Researcher: A tryptophan on a helix marks the site on our target, the EthD domain-containing protein from an Acidimicrobiales bacterium.

The target sequence is: MVGPDGPAPVEGEGLGDGPVRLIAFVKRREGTTREEFLEHWRDRHGPLIRDTPGLARHIERYEQMAARPGDRSGWDGVAVQQFRSWSDFVGLLSDPAAAAMRADEEAFLDPASTKVVFTADRVVVIGDDALTSDVEMTLDEPVTPLDELSPEGGREPRERSR

The starting nanobody is: QVQLQESGGGLVQAGGSLRLSCAASGRTDDIFLMAWFRQTPGKEREFVAAIFWPDGSTLYADSVKGRLTISRGNAKNTVSLQMNVLKPDDTAVYYCAALVELGARFRFYWGQGTQVTVSS

Predicted complex (target, then binder):
């Protein structure tokens, strides 16, 4: 069946259903110290999510990466959340428990300053891949020490030592 | 800051069809997706379908694939749910929802719901 310019458009073809990766850049709430922020994030917010079934069941991976002391970016940290599917992402945000998560965020984050990126498939250009199964990761040869790398000759792949 | 109004619910015979509609108003510029959920008494809200606003991509619950179709409506900021081959198990209150990105965070806004009843 062909329309004016070709086959009739397929209204909203279904998404590939995952995985979904969300990267959040966060700033601490005004009036909190870096130490108070890190303590709340690690010891209260993380466990809240982990220990609340309506939140945790939707999340495949949740990582917190604090900005280093002396970092000049203006961000206090990065969270990485991975979901097995868009259905799980939607499920997290639509769960009644999401209100408790949002309320806790307001205690230690500046929500208006949070920035979020949804990323597509990850491409690993250098280094070992994080595994979800044994078959997907094979550690190659150890990395060649820096003092033994070729000084010239264009780009040379890193050799892994071991 | 986003208001949602559903319409099109009602009583229908098993095997029949029904079309739900939802219009978003208010601060709609940052809608990330619009969706339909449903709820039966004594159970939690169940995701049905979503359409991502920037590109029109769709997502469906397994229980409704092939029978229900979400699409953008004719009016601005409107979504429709075409429901075909309805079963008694599809009886529920259907809620329109908008996931809005505000200041780089996401929050669902919900309509009041519209009843769909499928009689055998």
């Amino acid at each position: 069946m062909v329309g004016p310019d070709g086959p009739a458009p397929v209204e909203g073809e279904g998404l590939g259903d995952g995985p979904v990766r969300l990267i959040a850049f966060v700033k601490r709430r005004e009036g909190t110290t870096r130490e108070e922020f890190l303590e709340h994030w690690r010891d209260r917010h993380g466990p809240l999510i982990r220990d609340t079934p309506g939140l945790a069941r939707h999340i495949e991976r949740y990582e917190q990466m604090a900005a280093r002391p002396g970092d000049r970016s203006g961000w206090d940290g990065v969270a990485v959340q991975q979901f097995r599917s868009w259905s799980d992402f939607v499920g997290l945000l639509s769960d009644p428990a999401a209100a408790a998560m949002r309320a806790d965020e307001e205690a230690f984050l500046d929500p208006a300053s949070t920035k979020v990126v949804f990323t597509a498939d990850r491409v690993v250009v250098i280094g070992d891949d994080a595994l979800t199964s044994d078959v997907e990761m094979t550690l190659d040869e150890p990395v060649t020490p820096l003092d033994e790398l070729s000084p010239e000759g264009g780009r040379e792949p890193r050799e892994r030592s071991r | 800051q986003v208001q949602l109004q559903e319409s099109g619910g009602g009583l229908v015979q098993a095997g029949g069809s029904l079309r739900l509609s939802c219009a978003a108003s208010g601060r709609t510029d940052d809608i990330f997706l619009m969706a339909w959920f449903r709820q039966t008494p004594g159970k939690e809200r169940e995701f049905v379908a979503a359409i991502f606003w920037p590109d029109g991509s769709t997502l469906y619950a397994d229980s409704v694939k092939g029978r229900l179709t979400i699409s953008r409506g004719n009016a601005k900021n409107t979504v429709s749910l075409q429901m075909n081959v309805l079963k008694p198990d599809d009886t529920a209150v259907y809620y329109c929802a908008a996931l809005v990105e505000l200041g780089a965070r996401f929050r669902f806004y919900w309509g009041q719901g519209t009843q769909v009843t499928v009689s055998s």

How do they meet?

Modeller: Every structure and binding outcome here is a computational estimate, with no measurement behind it. Numbering is sequential along each chain, not by an antibody scheme.

That tryptophan is the target's W86, contacted by binder F32 in CDR1 and F52 and L59 in CDR2. Further along the helix, target V90, L93 and S94 meet the binder's CDR3 residues L99, F106 and F108 and framework residues F37, F47 and W110.

Researcher: Does predicted binding rise after F52→N + L99→F in the binder?

Modeller: No, it falls steeply. In the starting design, binder F52 rests against target L15 and W86, and binder L99 against target L93. The candidate has no reliable pose, so there are no new contacts to read. A polar amide may cover the tryptophan poorly, or the added ring may crowd the helix, but the effects cannot be separated. The starting design remains the incumbent.

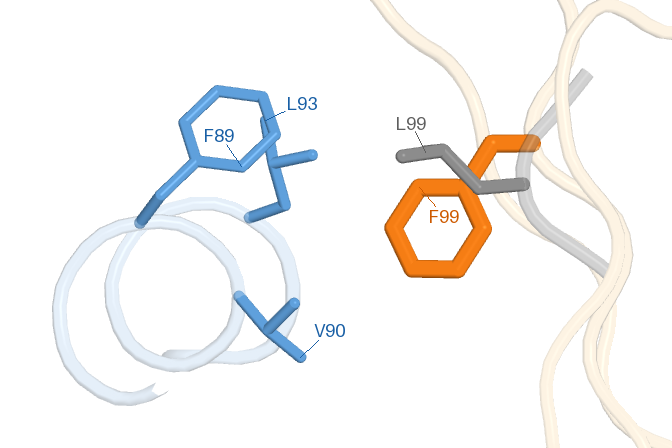
Binder L99→F beside target F89, V90 and L93, with the old side chain gray, the new one orange and target residues blue. These views use one predicted model apiece and draw its polar contacts as dashes; only those that persist from model to model count as bonds in the text.

Researcher: Does the R107→T candidate lose predicted affinity?

Modeller: No, it is predicted to gain affinity. Binder R107, in CDR3, holds a positive charge near the target's positive R102. Threonine instead settles against that arginine, and the pose shifts. Relief of charge repulsion is a likely reason. This candidate becomes the incumbent.

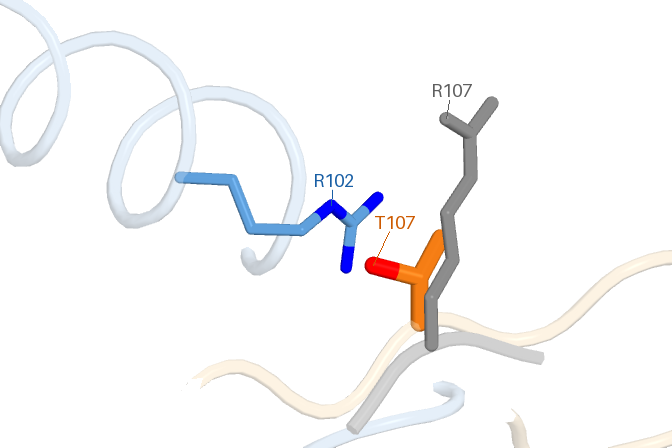
Binder R107→T beside target R102.

Researcher: Should I expect L99→V to leave binding intact, or change it?

Modeller: Expect a large change for the worse. In the incumbent, binder L99 reaches target F89 and L93, whereas valine reaches only L93. The binder moves, and its F47 loses target V90. Valine is still hydrophobic, but seems too short to fill this space. Leucine stays.

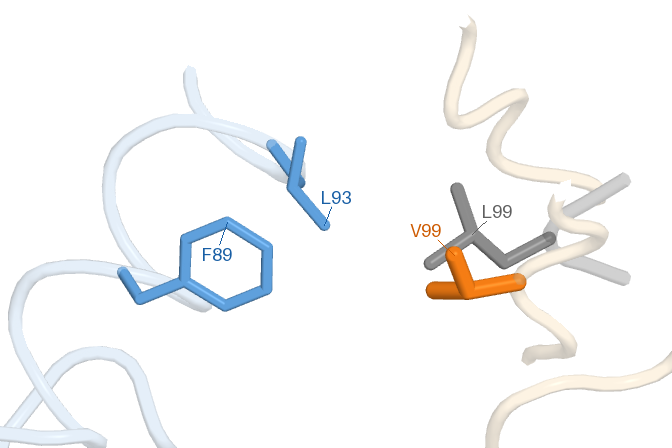
Binder L99→V beside target F89 and L93.

Researcher: After G56→H + F106→L, is the nanobody predicted to bind more or less avidly?

Modeller: Far less avidly, by the prediction. Binder position 56, in CDR2, has no consistent target contact before or after. Binder F106 spans target F89 and L93 on the helix and V116 and F118 on a strand; leucine keeps only L93 and F118, in an altered pose. Losing the broad ring plausibly hurts, though replacing a flexible glycine could too. Neither change is kept.

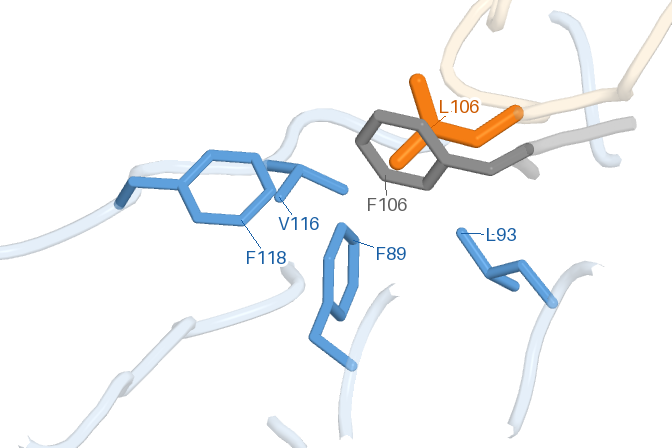
Binder F106→L among target F89, L93, V116 and F118.

Researcher: Classify the prediction for F52→R: affinity-enhancing, affinity-reducing or neutral.

Modeller: Affinity-reducing, as modelled. The incumbent's F52 lies against target W86. Arginine touches target L15 instead, and binder L59 also picks up L15. Those additions apparently cannot replace the packing of one aromatic ring against another, so F52 stays.

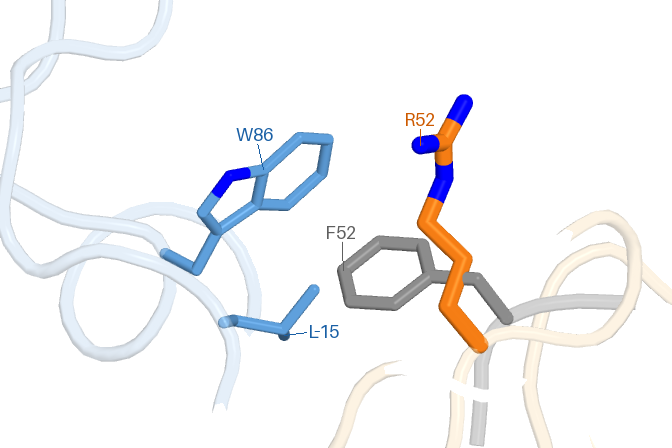
Binder F52→R beside target L15 and W86.

Researcher: Determine whether computed binding rises after T107→E.

Modeller: No, computed binding falls. Threonine and glutamate both touch target R102, but no salt bridge appears despite the opposite charges. Meanwhile, binder R105 now sits close to that same arginine, which may bring repulsion back. The incumbent keeps T107.

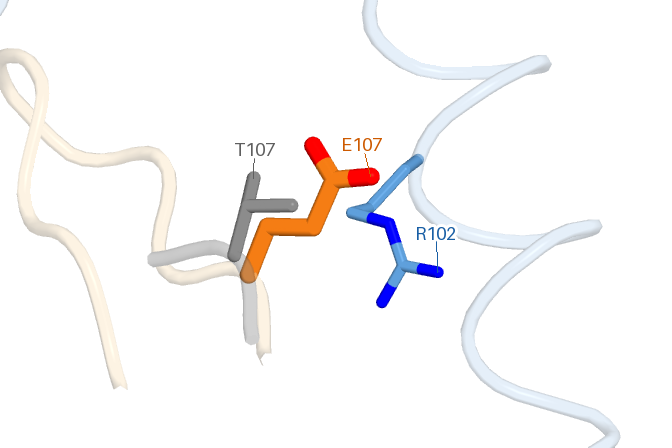
Binder T107→E beside target R102.

Researcher: Does F52→W cost any predicted affinity?

Modeller: Yes, a great deal is lost in the prediction. Tryptophan contacts target W86 as phenylalanine does, but the binder sits differently. The contacts alone don't explain the loss; perhaps the larger ring fits only by displacing the rest of the interface. The incumbent stands.

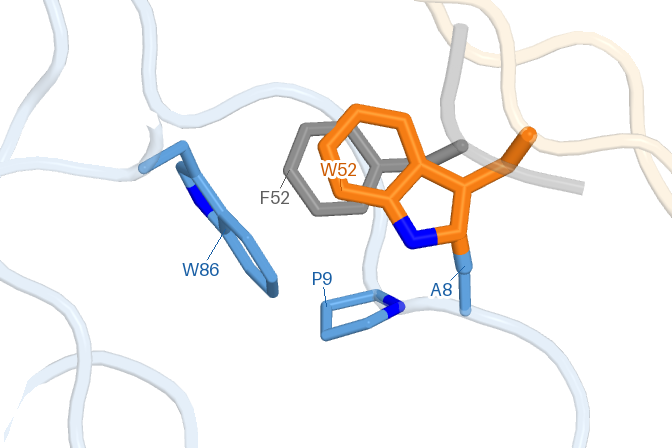
Binder F52→W with target A8, P9 and W86.

Researcher: Should I expect binding to stay as it is with F32→D + F108→Y?

Modeller: Expect it to become much worse. The incumbent's F32 meets target W86 and F118, and its F108 meets target V90, L93 and S94. The candidate cannot be placed on the target with any certainty. Both changes put polar groups where the surface is largely hydrophobic, which may be costly, but neither can be blamed alone. Both are dropped.

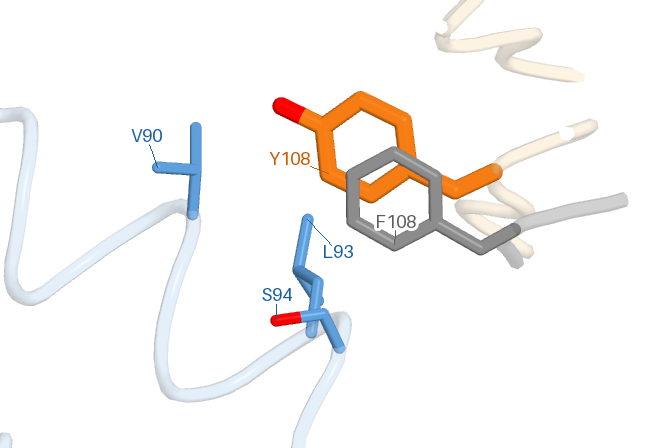
Binder F108→Y beside target V90, L93 and S94.

Researcher: With F108→V, is modelled binding more or less avid?

Modeller: Less avid, the model suggests. Valine keeps target V90 and L93 but loses S94, and the interface rearranges. Binder F37 trades target S94 for S87, binder F47 trades target V90 for D17, binder L33 gains target W86, and binder L99 loses target L93. The ring seems to help seat its neighbours along the helix, and it is retained.

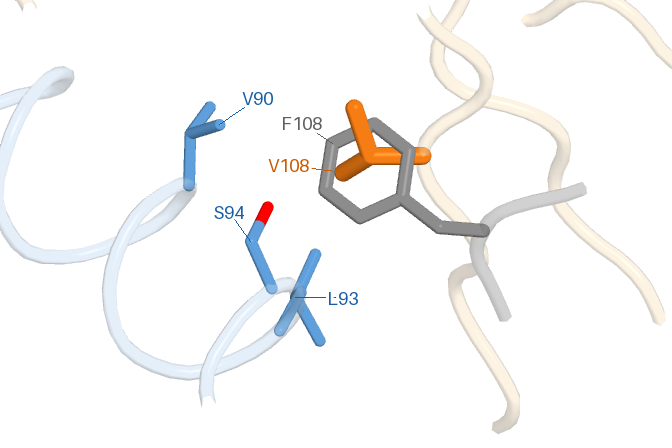
Binder F108→V beside target V90, L93 and S94.

Researcher: How would you classify the predicted effect of F32→W on affinity?

Modeller: Strongly affinity-reducing, as computed. Tryptophan keeps phenylalanine's contacts with target W86 and F118 and adds F89, so the contacts don't account for the result. The extra bulk may fit awkwardly. Touching more of the target is no guarantee of improvement, and F32 stays.

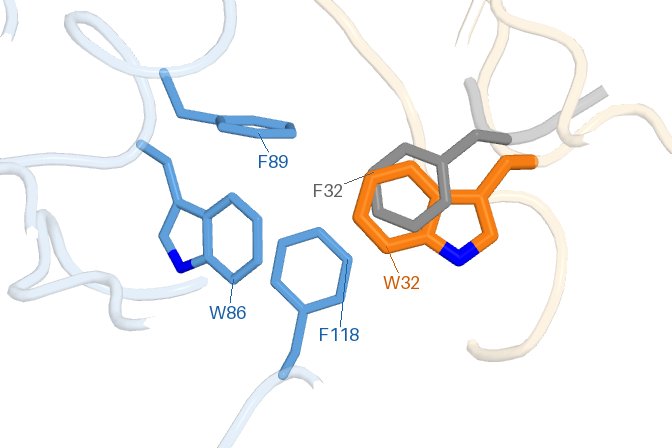
Binder F32→W among target W86, F89 and F118.

Researcher: Does predicted binding rise with F108→G?

Modeller: No, it drops sharply. Where phenylalanine covers target V90, L93 and S94, glycine only grazes L93 and S94. In the shifted pose, binder F37 and W110 lose target S94, and binder F47 loses target V90. F37 moves onto target W86 and S87, while binder E46 approaches the similarly negative target D17. Together with valine's result, this suggests that the more side chain is removed here, the greater the cost. F108 stays.

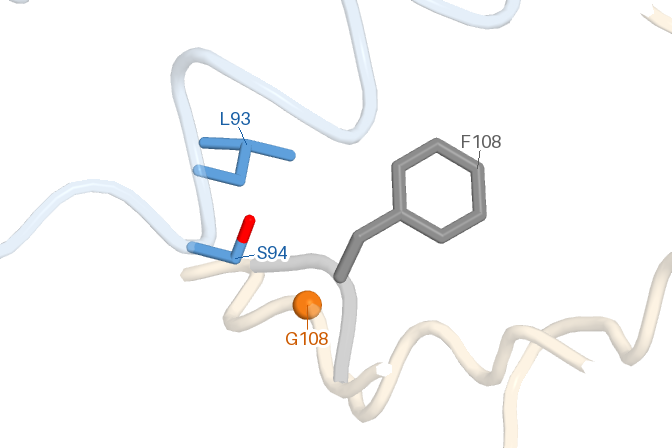
Binder F108→G beside target L93 and S94, with the old binder laid onto the new pose.

Researcher: Does the F52→Y candidate lose modelled affinity?

Modeller: Yes, modelled affinity is lost. Phenylalanine's contact with target W86 gives way to a tyrosine contact with target L15, and the pose changes. Tyrosine adds only a hydroxyl, so this spot appears sensitive to extra length or polarity. The incumbent is unchanged.

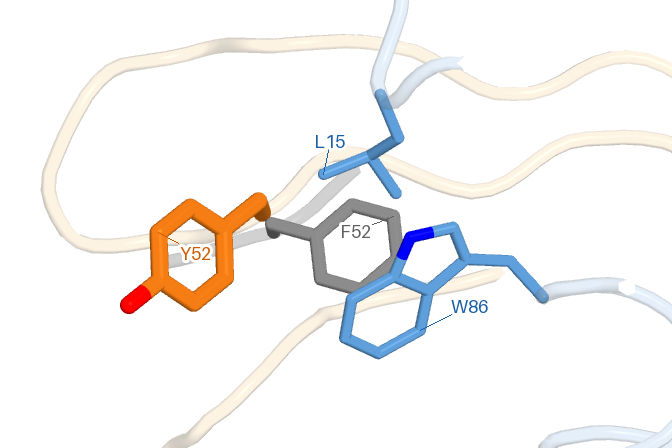
Binder F52→Y beside target L15 and W86.

Researcher: Should I expect D55→K to leave binding intact, or change it?

Modeller: Expect a change for the better. Neither aspartate nor lysine at this CDR2 position makes a lasting target contact, although the pose shifts. Reversing the charge might improve longer-range attraction to an acid-rich target, but no direct contact explains the gain. K55 joins T107 in the new incumbent.

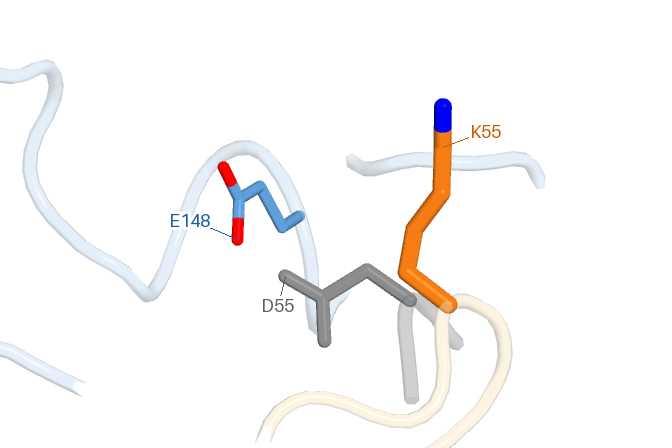
Binder D55→K with target E148, the old binder overlaid on the new pose.

Researcher: After E101→Q + R105→L, is binding predicted to be more or less avid?

Modeller: More avid, according to the prediction. In CDR3, binder E101 contacts target R160, whereas glutamine just brushes target V116. Binder R105 lies against target R102, E106 and P111, hydrogen-bonds to the R102 backbone and forms salt bridges with target E105 and E106. Leucine gives up those polar bonds and nestles against target R102, E105 and P111.

As the pose adjusts, binder L102 gains target P111, and binder A104 gains target A24 and K115. Better loop packing may outweigh the salt bridges, which often contribute little when exposed to water. Neither change earns the credit alone, and both enter the incumbent.

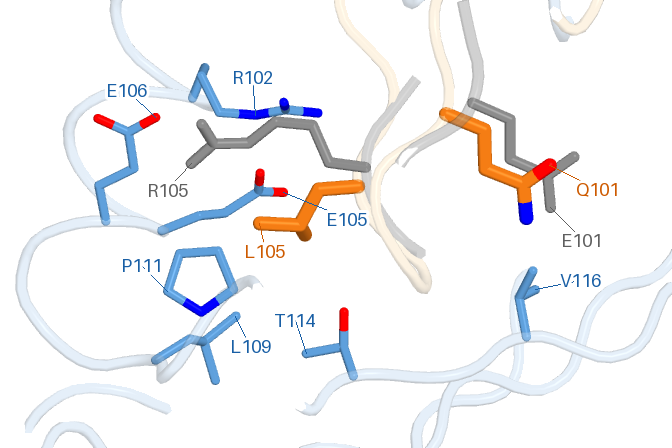
Binder E101→Q + R105→L with target R102, E105, E106, L109, P111, T114 and V116.

Researcher: Classify L59→V by its predicted effect on affinity.

Modeller: Affinity-reducing, by a wide predicted margin. Binder L59 contacts target W86; valine keeps that and adds target L15, but the pose moves. Binder F32, L99 and L102 lose target W86, F89 and P111, respectively. Binder F47 gains target S87 and binder R72 gains target E11, while binder D62 nears the like-charged target D17. The shorter, branched side chain may draw the nanobody into a poorer overall fit. L59 stays.

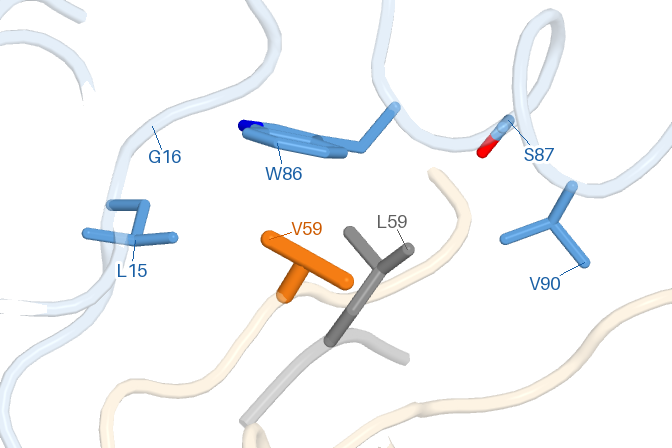
Binder L59→V with target L15, G16, W86, S87 and V90.

Researcher: Which design comes out best overall?

Modeller: The one carrying D55→K + E101→Q + R105→L + R107→T. It is predicted to bind far better than the start, with a confidently modelled interface.

Its sequence is: QVQLQESGGGLVQAGGSLRLSCAASGRTDDIFLMAWFRQTPGKEREFVAAIFWPKGSTLYADSVKGRLTISRGNAKNTVSLQMNVLKPDDTAVYYCAALVQLGALFTFYWGQGTQVTVSS

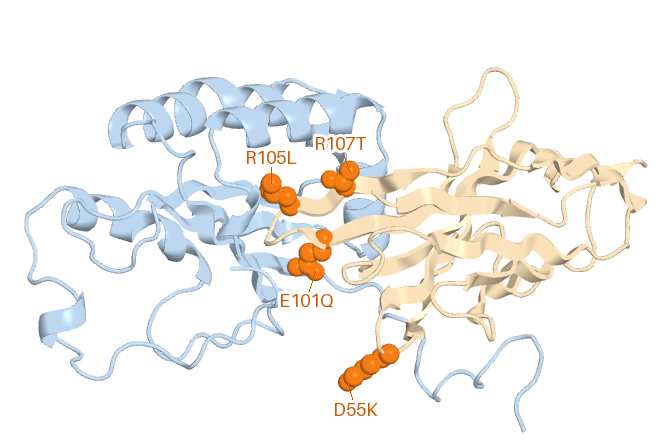
The whole final complex, with the target pale blue, the binder pale orange and side chains that differ from the start as orange spheres.

Researcher: What does this target want from a binder?

Modeller: The predictions favor closely sized hydrophobic side chains around the target's W86, F89, V90, L93 and F118: phenylalanine at binder positions 32, 52 and 108, and leucine at 59 and 99. Binder F106 probably belongs with them, though its evidence comes from a paired change. Binder F37, F47 and W110 also line the helix, binder T58 makes backbone hydrogen bonds with target E13 and L15, and binder E44 forms a salt bridge with target R57, but these positions go untested.

Near target R102, the predictions favor uncharged binder residues: threonine at 107, which hydrogen-bonds to it in the final model, and leucine at 105 together with glutamine at 101. They also prefer lysine to aspartate at binder 55. They argue against shrinking binder 59, 99 or 108, enlarging the rings at 32 or 52, making 52 polar, and placing either arginine or glutamate at 107.